# Nanobody design against a bacterial cupin

The nanobody covered a patch of strands and adjoining loops on a bacterial Cupin type-2 domain-containing protein. This surface offered valines and prolines for nonpolar packing, interspersed with serines, histidines and glutamates. All structures and outcomes described here were predicted by a model, and none was measured in an experiment.

Target sequence: MTVGWATFPAGSSPPGHLHPTQEEIIFVTSGNGELVTPEGSVSLKSGTTVYIPIGLHHSTVSHGPGPLEMVTSFSPPVVPGSYEEVDDNKH

Starting nanobody: QVQLQESGGGLVQAGGSLRLSCAASGRGLRVVRMGWYRQAPGKERELVATILNEENINYADSVRGRFTIARDNAKNTVYLQMNSLNPEDTAVYYCNAFFIDEDSRYLYAYWGQGTQVTVSS

In silico complex, binder last:
Amino acid sequence: MTVGWATFPAGSSPPGHLHPTQEEIIFVTSGNGELVTPEGSVSLKSGTTVYIPIGLHHSTVSHGPGPLEMVTSFSPPVVPGSYEEVDDNKH
Amino acid sequence: QVQLQESGGGLVQAGGSLRLSCAASGRGLRVVRMGWYRQAPGKERELVATILNEENINYADSVRGRFTIARDNAKNTVYLQMNSLNPEDTAVYYCNAFFIDEDSRYLYAYWGQGTQVTVSS
């Protein structure tokens, strides 16, 4: 299992991405935001826990005020070449 | 290929109303979710409202009860009715939309160029 810490600046809407070989659990520690998927969206606030299955394309949006922060957990462990980085879908 | 066209901004006196609209288009893409954000000079961009459908609407606390978001799915257009405006609502308002490519199942996020709303006292 790989565990990380992610911070999303207020008002950010990063490009979508997916994890081709890992499932992910996120636990929101602070801030307000939204997880957007092809099927809809889920509100994110302190205490929210979300399971993201392998291969689900998603985007994490920070609504502000302040940054959206979370603990991320990946299973199996993240190794070089085992995940796709943030997509290049900039506007 | 993707276009977000915003309209309805302008100058209005305090207590007045404005209606913003944003039409989204993109060949081969379906709009999943639309929303409005705003940014005043020297401040962070903040949420105003988001809409997935009529049962999934979110408002920032500062606008709840004064602003109403609505979506016309046939036209892929989101509206923001802004009532009881005050000078603190002065900002550039940005339309935001998430699209899905049905073939790849990839999500794309797009932002409009912004429309200025100025509320005079």
């Amino acid at each position: 299992m790989t565990v990380g810490w992610a911070t999303f600046p207020a008002g950010s809407s990063p490009p979508g991405h997916l994890h081709p070989t890992q499932e992910e659990i996120i636990f929101v520690t602070s801030g307000n935001g939204e997880l957007v998927t092809p099927e809809g969206s889920v509100s994110l606030k302190s205490g929210t826990t979300v399971y993201i299955p392998i291969g689900l394309h998603h985007s994490t949006v920070s609504h502000g005020p302040g940054p959206l922060e979370m603990v991320t957990s990946f299973s199996p462990p993240v190794v070089p070449g085992s995940y796709e980085e943030v997509d290049d879908n900039k506007h | 290929q993707v276009q977000l066209q915003e309209s309805g901004g302008g100058l209005v006196q305090a207590g007045g109303s404005l209606r913003l609209s944003c039409a989204a288009s993109g060949r081969g893409l379906r709009v999943v979710r639309m929303g409005w954000y705003r940014q005043a000079p020297g401040k962070e961009r903040e949420l105003v409202a988001t809409i997935l459908n009529e049962e999934n609407i979110n408002y920032a606390d500062s606008v709840r009860g004064r602003f109403t978001i609505a979506r016309d799915n046939a036209k892929n257009t989101v509206y923001l009715q802004m009532n009881s405006l005050n000078p603190e609502d002065t900002a550039v308002y940005y339309c935001n939309a998430f699209f899905i490519d049905e073939d790849s199942r990839y999500l794309y996020a797009y932002w409009g160029q912004g429309t200025q709303v100025t509320v005079s006292s």

Residues are numbered sequentially along each chain, without an antibody scheme. At the start, the binder's CDR3 lay across target Val36, Pro38 and His57, its CDR1 Arg33 paired with target Glu34, and its framework rested against target Ala10, Gly11, Ser13 and His63. Each step altered the template, meaning the best design so far.

## Step 1: T50R

T50R in CDR2 was predicted to be deleterious. Thr50 had only grazed target Glu34, and although arginine could in principle pair with that acid, the model found no reliable placement for the variant. The contacts did not explain the loss.

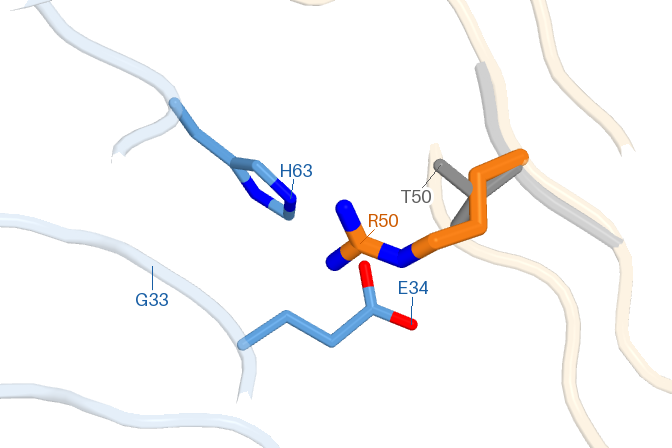
T50R laid onto the earlier design's pose near target Glu34 and His63, with the old side chain gray, the new one orange and target residues blue. The close-ups each come from a single predicted structure, whose polar contacts are dashed; the text counts only contacts that most of the models share.

## Step 2: R33K

With R33K in CDR1, predicted binding was weaker. Arg33 had formed a salt bridge with target Glu34, whereas the lysine variant had no dependable pose. Because lysine retains the positive charge, the reach or forked hydrogen-bonding tip of arginine probably mattered.

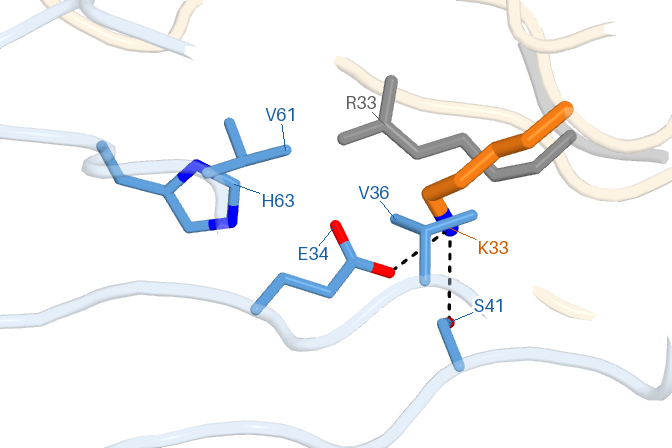
R33K beside target Glu34, Val36 and His63.

## Step 3: F98T

Predicted affinity decreased with F98T in CDR3. The phenyl ring had rested on target Val36, Ser59 and Val61, and the variant could not be placed with confidence. Short, partly polar threonine probably covered this strand surface poorly.

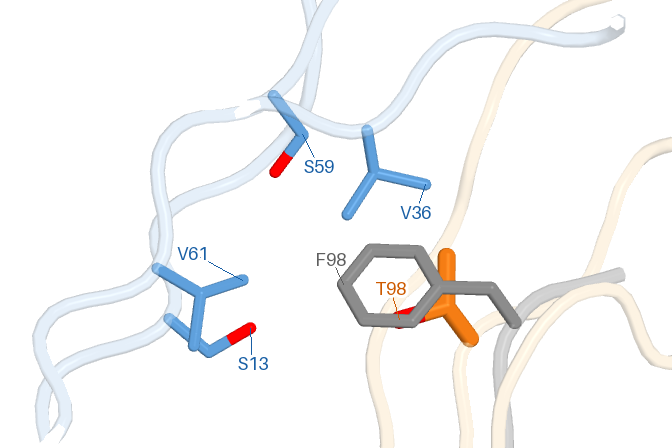
F98T with target Ser13, Val36, Ser59 and Val61.

## Step 4: N96F and Y106L

The CDR3 changes N96F and Y106L made the design less likely to bind, by the model. Asn96 had brushed target Ser13, while Tyr106 had lain against target Leu18 and His57. No clear binding arrangement emerged. Added bulk at 96 or the missing ring at 106 could have been responsible, but their effects were not separated.

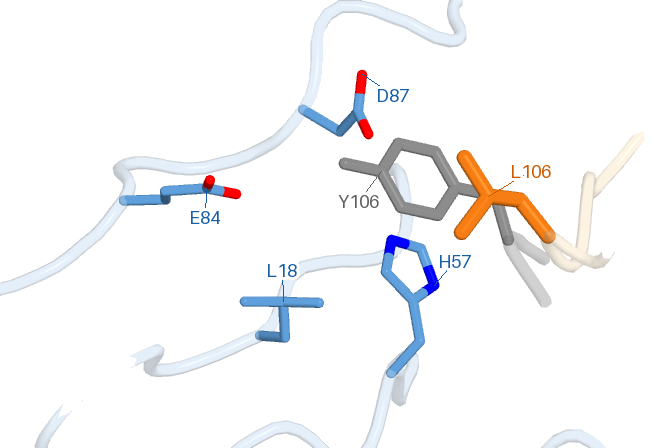
Y106L laid onto the earlier design's pose near target Leu18, His57, Glu84 and Asp87.

## Step 5: T50S and N58D

Combining T50S and N58D in CDR2 gave a design that was inferior by the score. Thr50 and Asn58 had made only marginal contact with target Glu34 and His63, respectively, and the variant's position was uncertain. A new negative charge near target Glu34 may have been unfavorable, although this step alone could not single out either change.

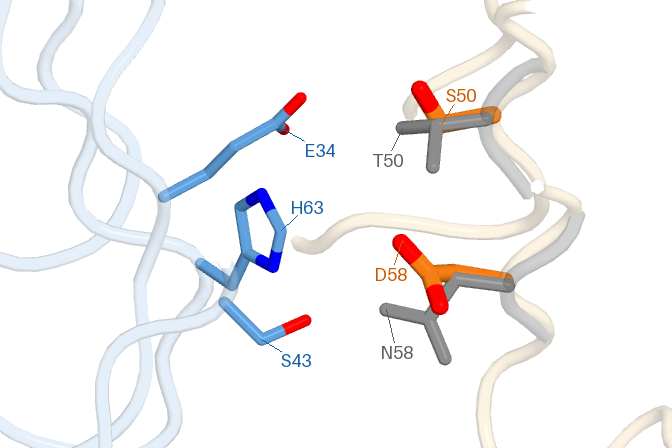
T50S and N58D laid onto the earlier design's pose near target Glu34, Ser43 and His63.

## Step 6: Y110S

Y110S in CDR3 was predicted to be neutral and was not kept. Neither side chain touched the target consistently, which suggested that the ring contributed little to the interface. Elsewhere, binder Leu107 lost its contact with target Pro38 at no evident cost.

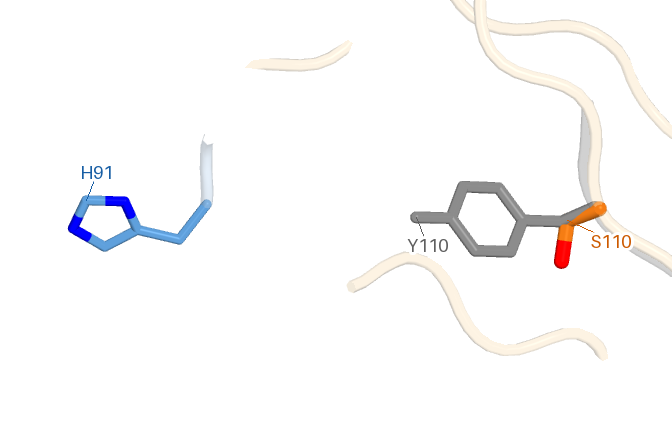
Y110S with target His91.

## Step 7: T50S

On its own, T50S left predicted affinity about the same, so the template stood. Ser50 hydrogen-bonded to target Glu34, which threonine had scarcely reached, and binder Arg33 gained packing there. However, binder Tyr37 lost its hydrogen bond and packing with target His63, perhaps offsetting the gains. This result implicated N58D, alone or in combination, in the loss at step 5.

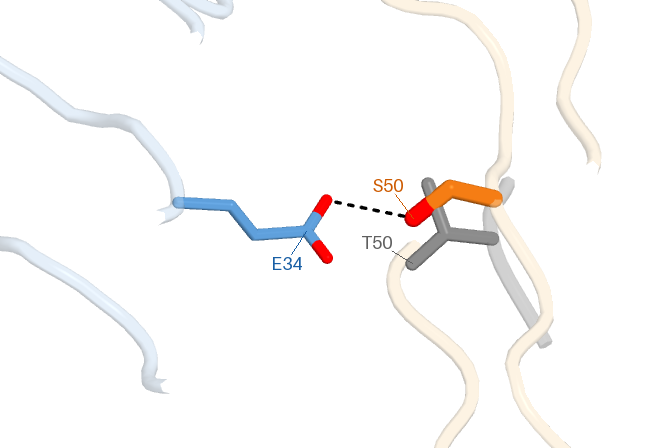
T50S beside target Glu34.

## Step 8: R33Y and L107Y

R33Y in CDR1 together with L107Y in CDR3 weakened predicted binding. Besides the Arg33 salt bridge, the template had Leu107 nestled among target Val36, Thr37, Pro38, His57 and His58, with a backbone hydrogen bond to His57. The variant had no trustworthy pose. Lost charge at 33 and crowding at 107 were both plausible causes.

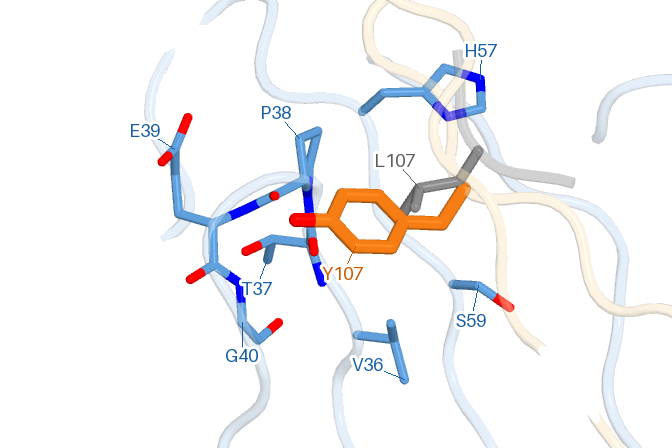
L107Y laid onto the earlier design's pose near target Val36, Thr37, Pro38 and His57.

## Step 9: L107T

The single change L107T was predicted to be deleterious. Leucine had reached from target Val36 across to His57 and His58, but with threonine the model could not settle on a complex. Threonine could still have offered the same backbone hydrogen bond, so the likelier loss was leucine's longer nonpolar side chain.

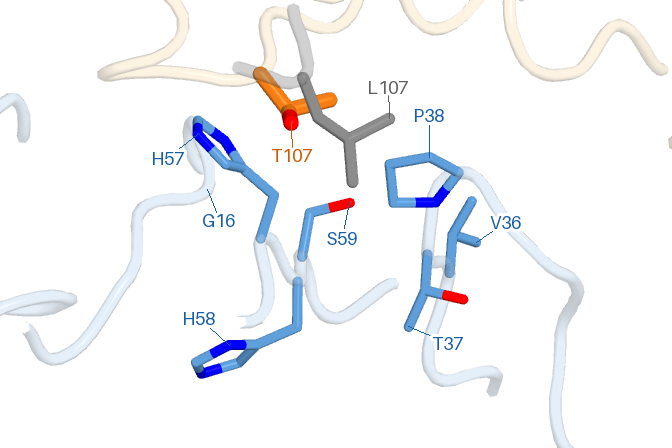
L107T among target Val36, Pro38, His57 and His58.

## Step 10: Y110E

Predicted binding was essentially unchanged by Y110E, which was not carried forward. Glutamate, like tyrosine, made no lasting target contact. Binder Leu107 gained a backbone hydrogen bond with target Gly16 but left target Pro38, and binder Trp111 lost packing against target His91. Position 110 appeared tolerant of both size and charge.

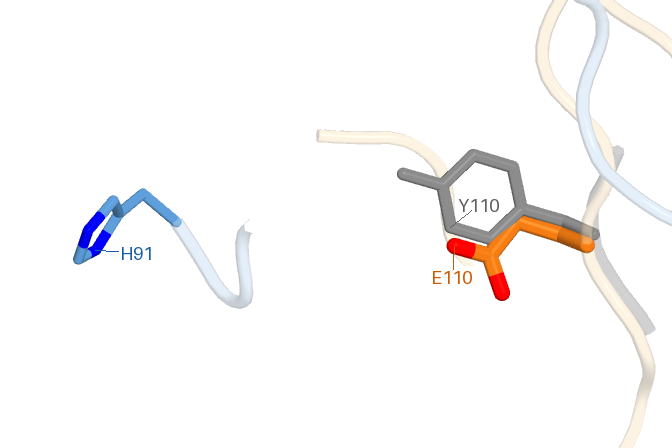
Y110E with target His91.

## Step 11: F98I

By the model, F98I made binding less likely. The phenylalanine contacts with target Val36, Ser59 and Val61 gave way to an unresolved pose. Nonpolar character alone seemed insufficient: isoleucine, like threonine, branches next to the backbone and may have lacked the necessary shape or reach.

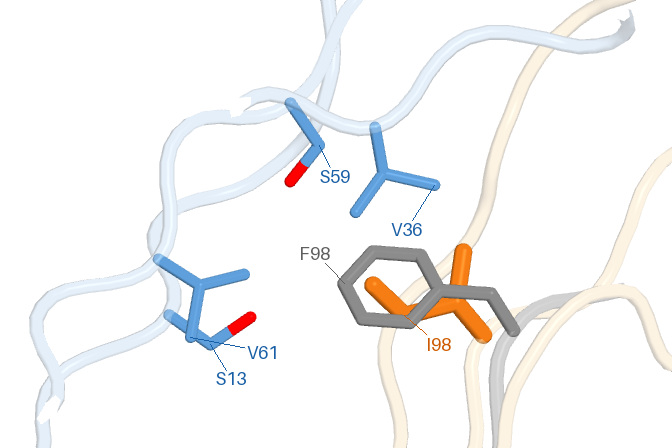
F98I with target Ser13, Val36, Ser59 and Val61.

## Step 12: T50Y and N58Y

Predicted affinity decreased when T50Y and N58Y were introduced together. The original CDR2 residues had only skimmed target Glu34 and His63, and no convincing complex was found with the tyrosines. Two large rings may have crowded this region, but neither could be blamed individually. The starting design remained the template.

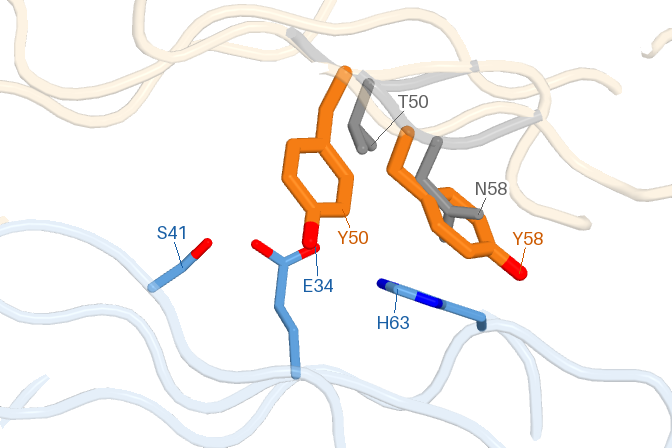
T50Y and N58Y near target Glu34, Ser41 and His63.

## Step 13: I100W

I100W in CDR3 was predicted to be beneficial and entered the template. Isoleucine had contacted target Pro38, whereas tryptophan spanned both Pro38 and His57. Its broad indole probably suited the ring surfaces of proline and histidine.

Nearby contacts also shifted. Binder Arg30 hydrogen-bonded to the backbone of target Pro38, and binder Val32 packed against that proline as Leu107 left it. The backbone hydrogen bond to target His57 passed from binder Leu107 to Arg105, while binder Tyr106 lost its packing on that histidine.

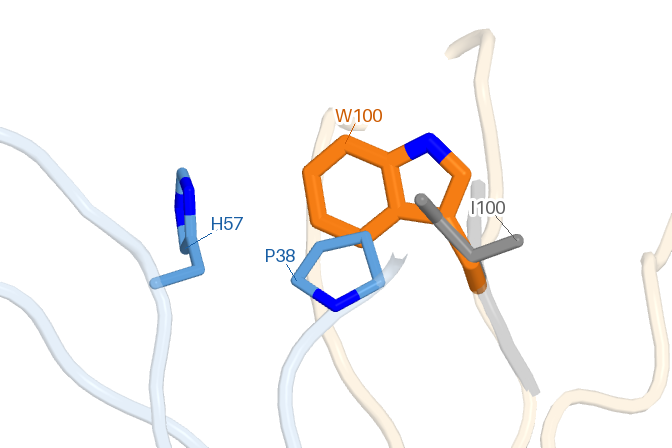
I100W beside target Pro38 and His57.

## Step 14: T50R and L52Y

With T50R and L52Y in CDR2, predicted binding was stronger, and both changes were kept. Where Thr50 had lightly touched target Glu34 and His63, Arg50 packed against Glu34, formed a salt bridge with it and hydrogen-bonded to target Ser43. Tyr52 retained leucine's contact with target Gly40 and added packing on target Glu39, plus a hydrogen bond to its backbone. Binder Asn56 also bonded to the backbone of target Ser41.

T50R had been unfavorable in step 1, so its effect apparently depended on context. Tyr52, Trp100 or both may have supported a pose that accommodated the arginine. L52Y was never tested alone, so the gain belonged to the pair.

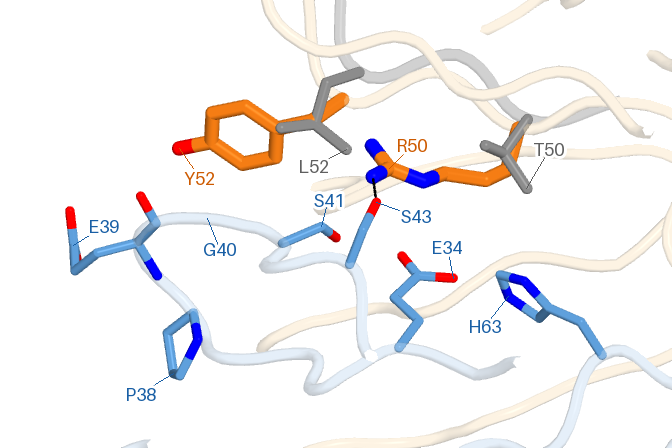
T50R and L52Y with target Glu34, Glu39, Gly40 and Ser43.

## Step 15: F98M

F98M was level with the template by the score, and Phe98 was retained. Methionine kept the contact with target Val36 but not those with Ser59 and Val61. Binder Arg33 gained a hydrogen bond to target His63, while binder Arg50 lost its bond to target Ser43. Binder Tyr52 switched its hydrogen bond from target Glu39 to Ser41, and binder Tyr37 shifted its packing from target His63 to Gly11. Long, unbranched methionine may have fitted where threonine and isoleucine had not, although those were tested on an earlier template.

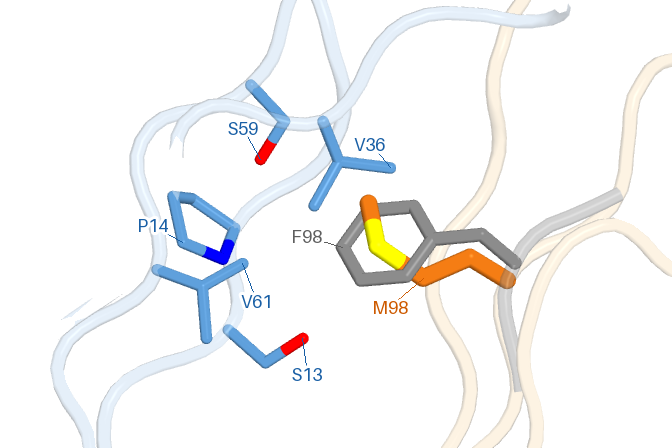
F98M with target Val36, Ser59 and Val61.

## Step 16: A109T

A109T in CDR3 produced a large increase in predicted affinity and was adopted. Alanine had hardly reached target Ser13 and Pro14. Threonine hydrogen-bonded to that serine and lay against target Pro14 and Pro15, and binder Asn96 gained its own hydrogen bond to target Ser13. Threonine's hydroxyl and methyl groups seemed well matched to a loop presenting a serine beside prolines.

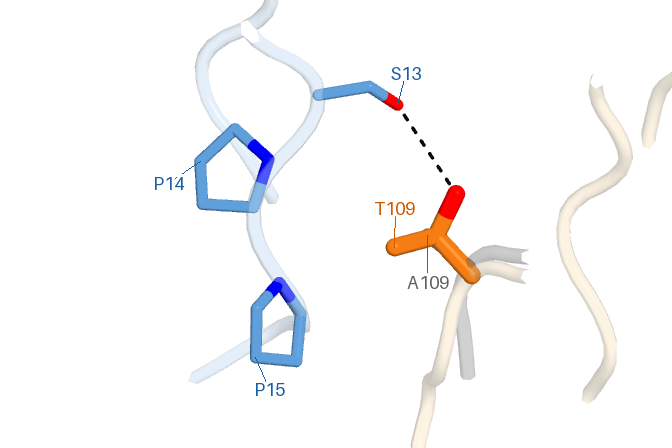
A109T beside target Ser13, Pro14 and Pro15.

## The design with T50R, L52Y, I100W and A109T

The best design carried these four changes and was far superior to the start by the score, although its predicted interface was only moderately confident.

Final nanobody: QVQLQESGGGLVQAGGSLRLSCAASGRGLRVVRMGWYRQAPGKERELVARIYNEENINYADSVRGRFTIARDNAKNTVYLQMNSLNPEDTAVYYCNAFFWDEDSRYLYTYWGQGTQVTVSS

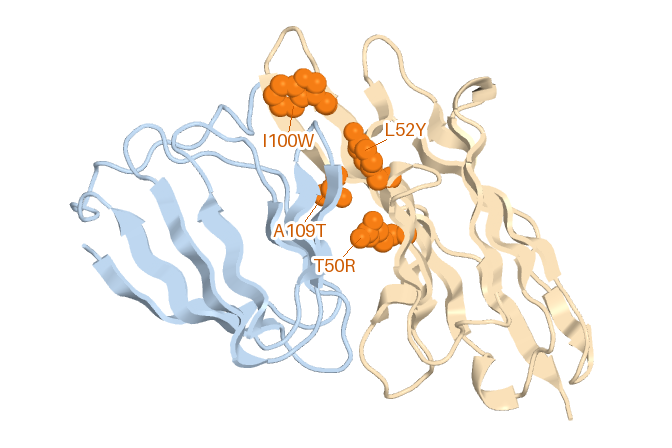
The final complex, with the target pale blue, the binder pale orange and the T50R, L52Y, I100W and A109T side chains as orange spheres.

## What the predictions favored

In the binder's CDR3, the predictions favored threonine at 109 against the target's Ser13 to Pro15 loop, tryptophan at 100 across target Pro38 and His57, and leucine at 107 near target Val36. Position 98 called for a long nonpolar side chain, either phenylalanine or methionine.

Around target Glu34, they favored arginine at binder position 33. A second arginine at 50 was favored alongside Trp100 and Tyr52, whose side chain engaged the target's Glu39 and Gly40 loop. Binder framework residues Tyr37 and Leu47 covered target His63 but were never varied, while position 110 tolerated both replacements tried.

The predictions argued against lysine at 33, threonine or isoleucine at 98, threonine at 107 and Arg50 introduced alone. They also disfavored the pairs N96F with Y106L, R33Y with L107Y, and both combinations that replaced binder Asn58.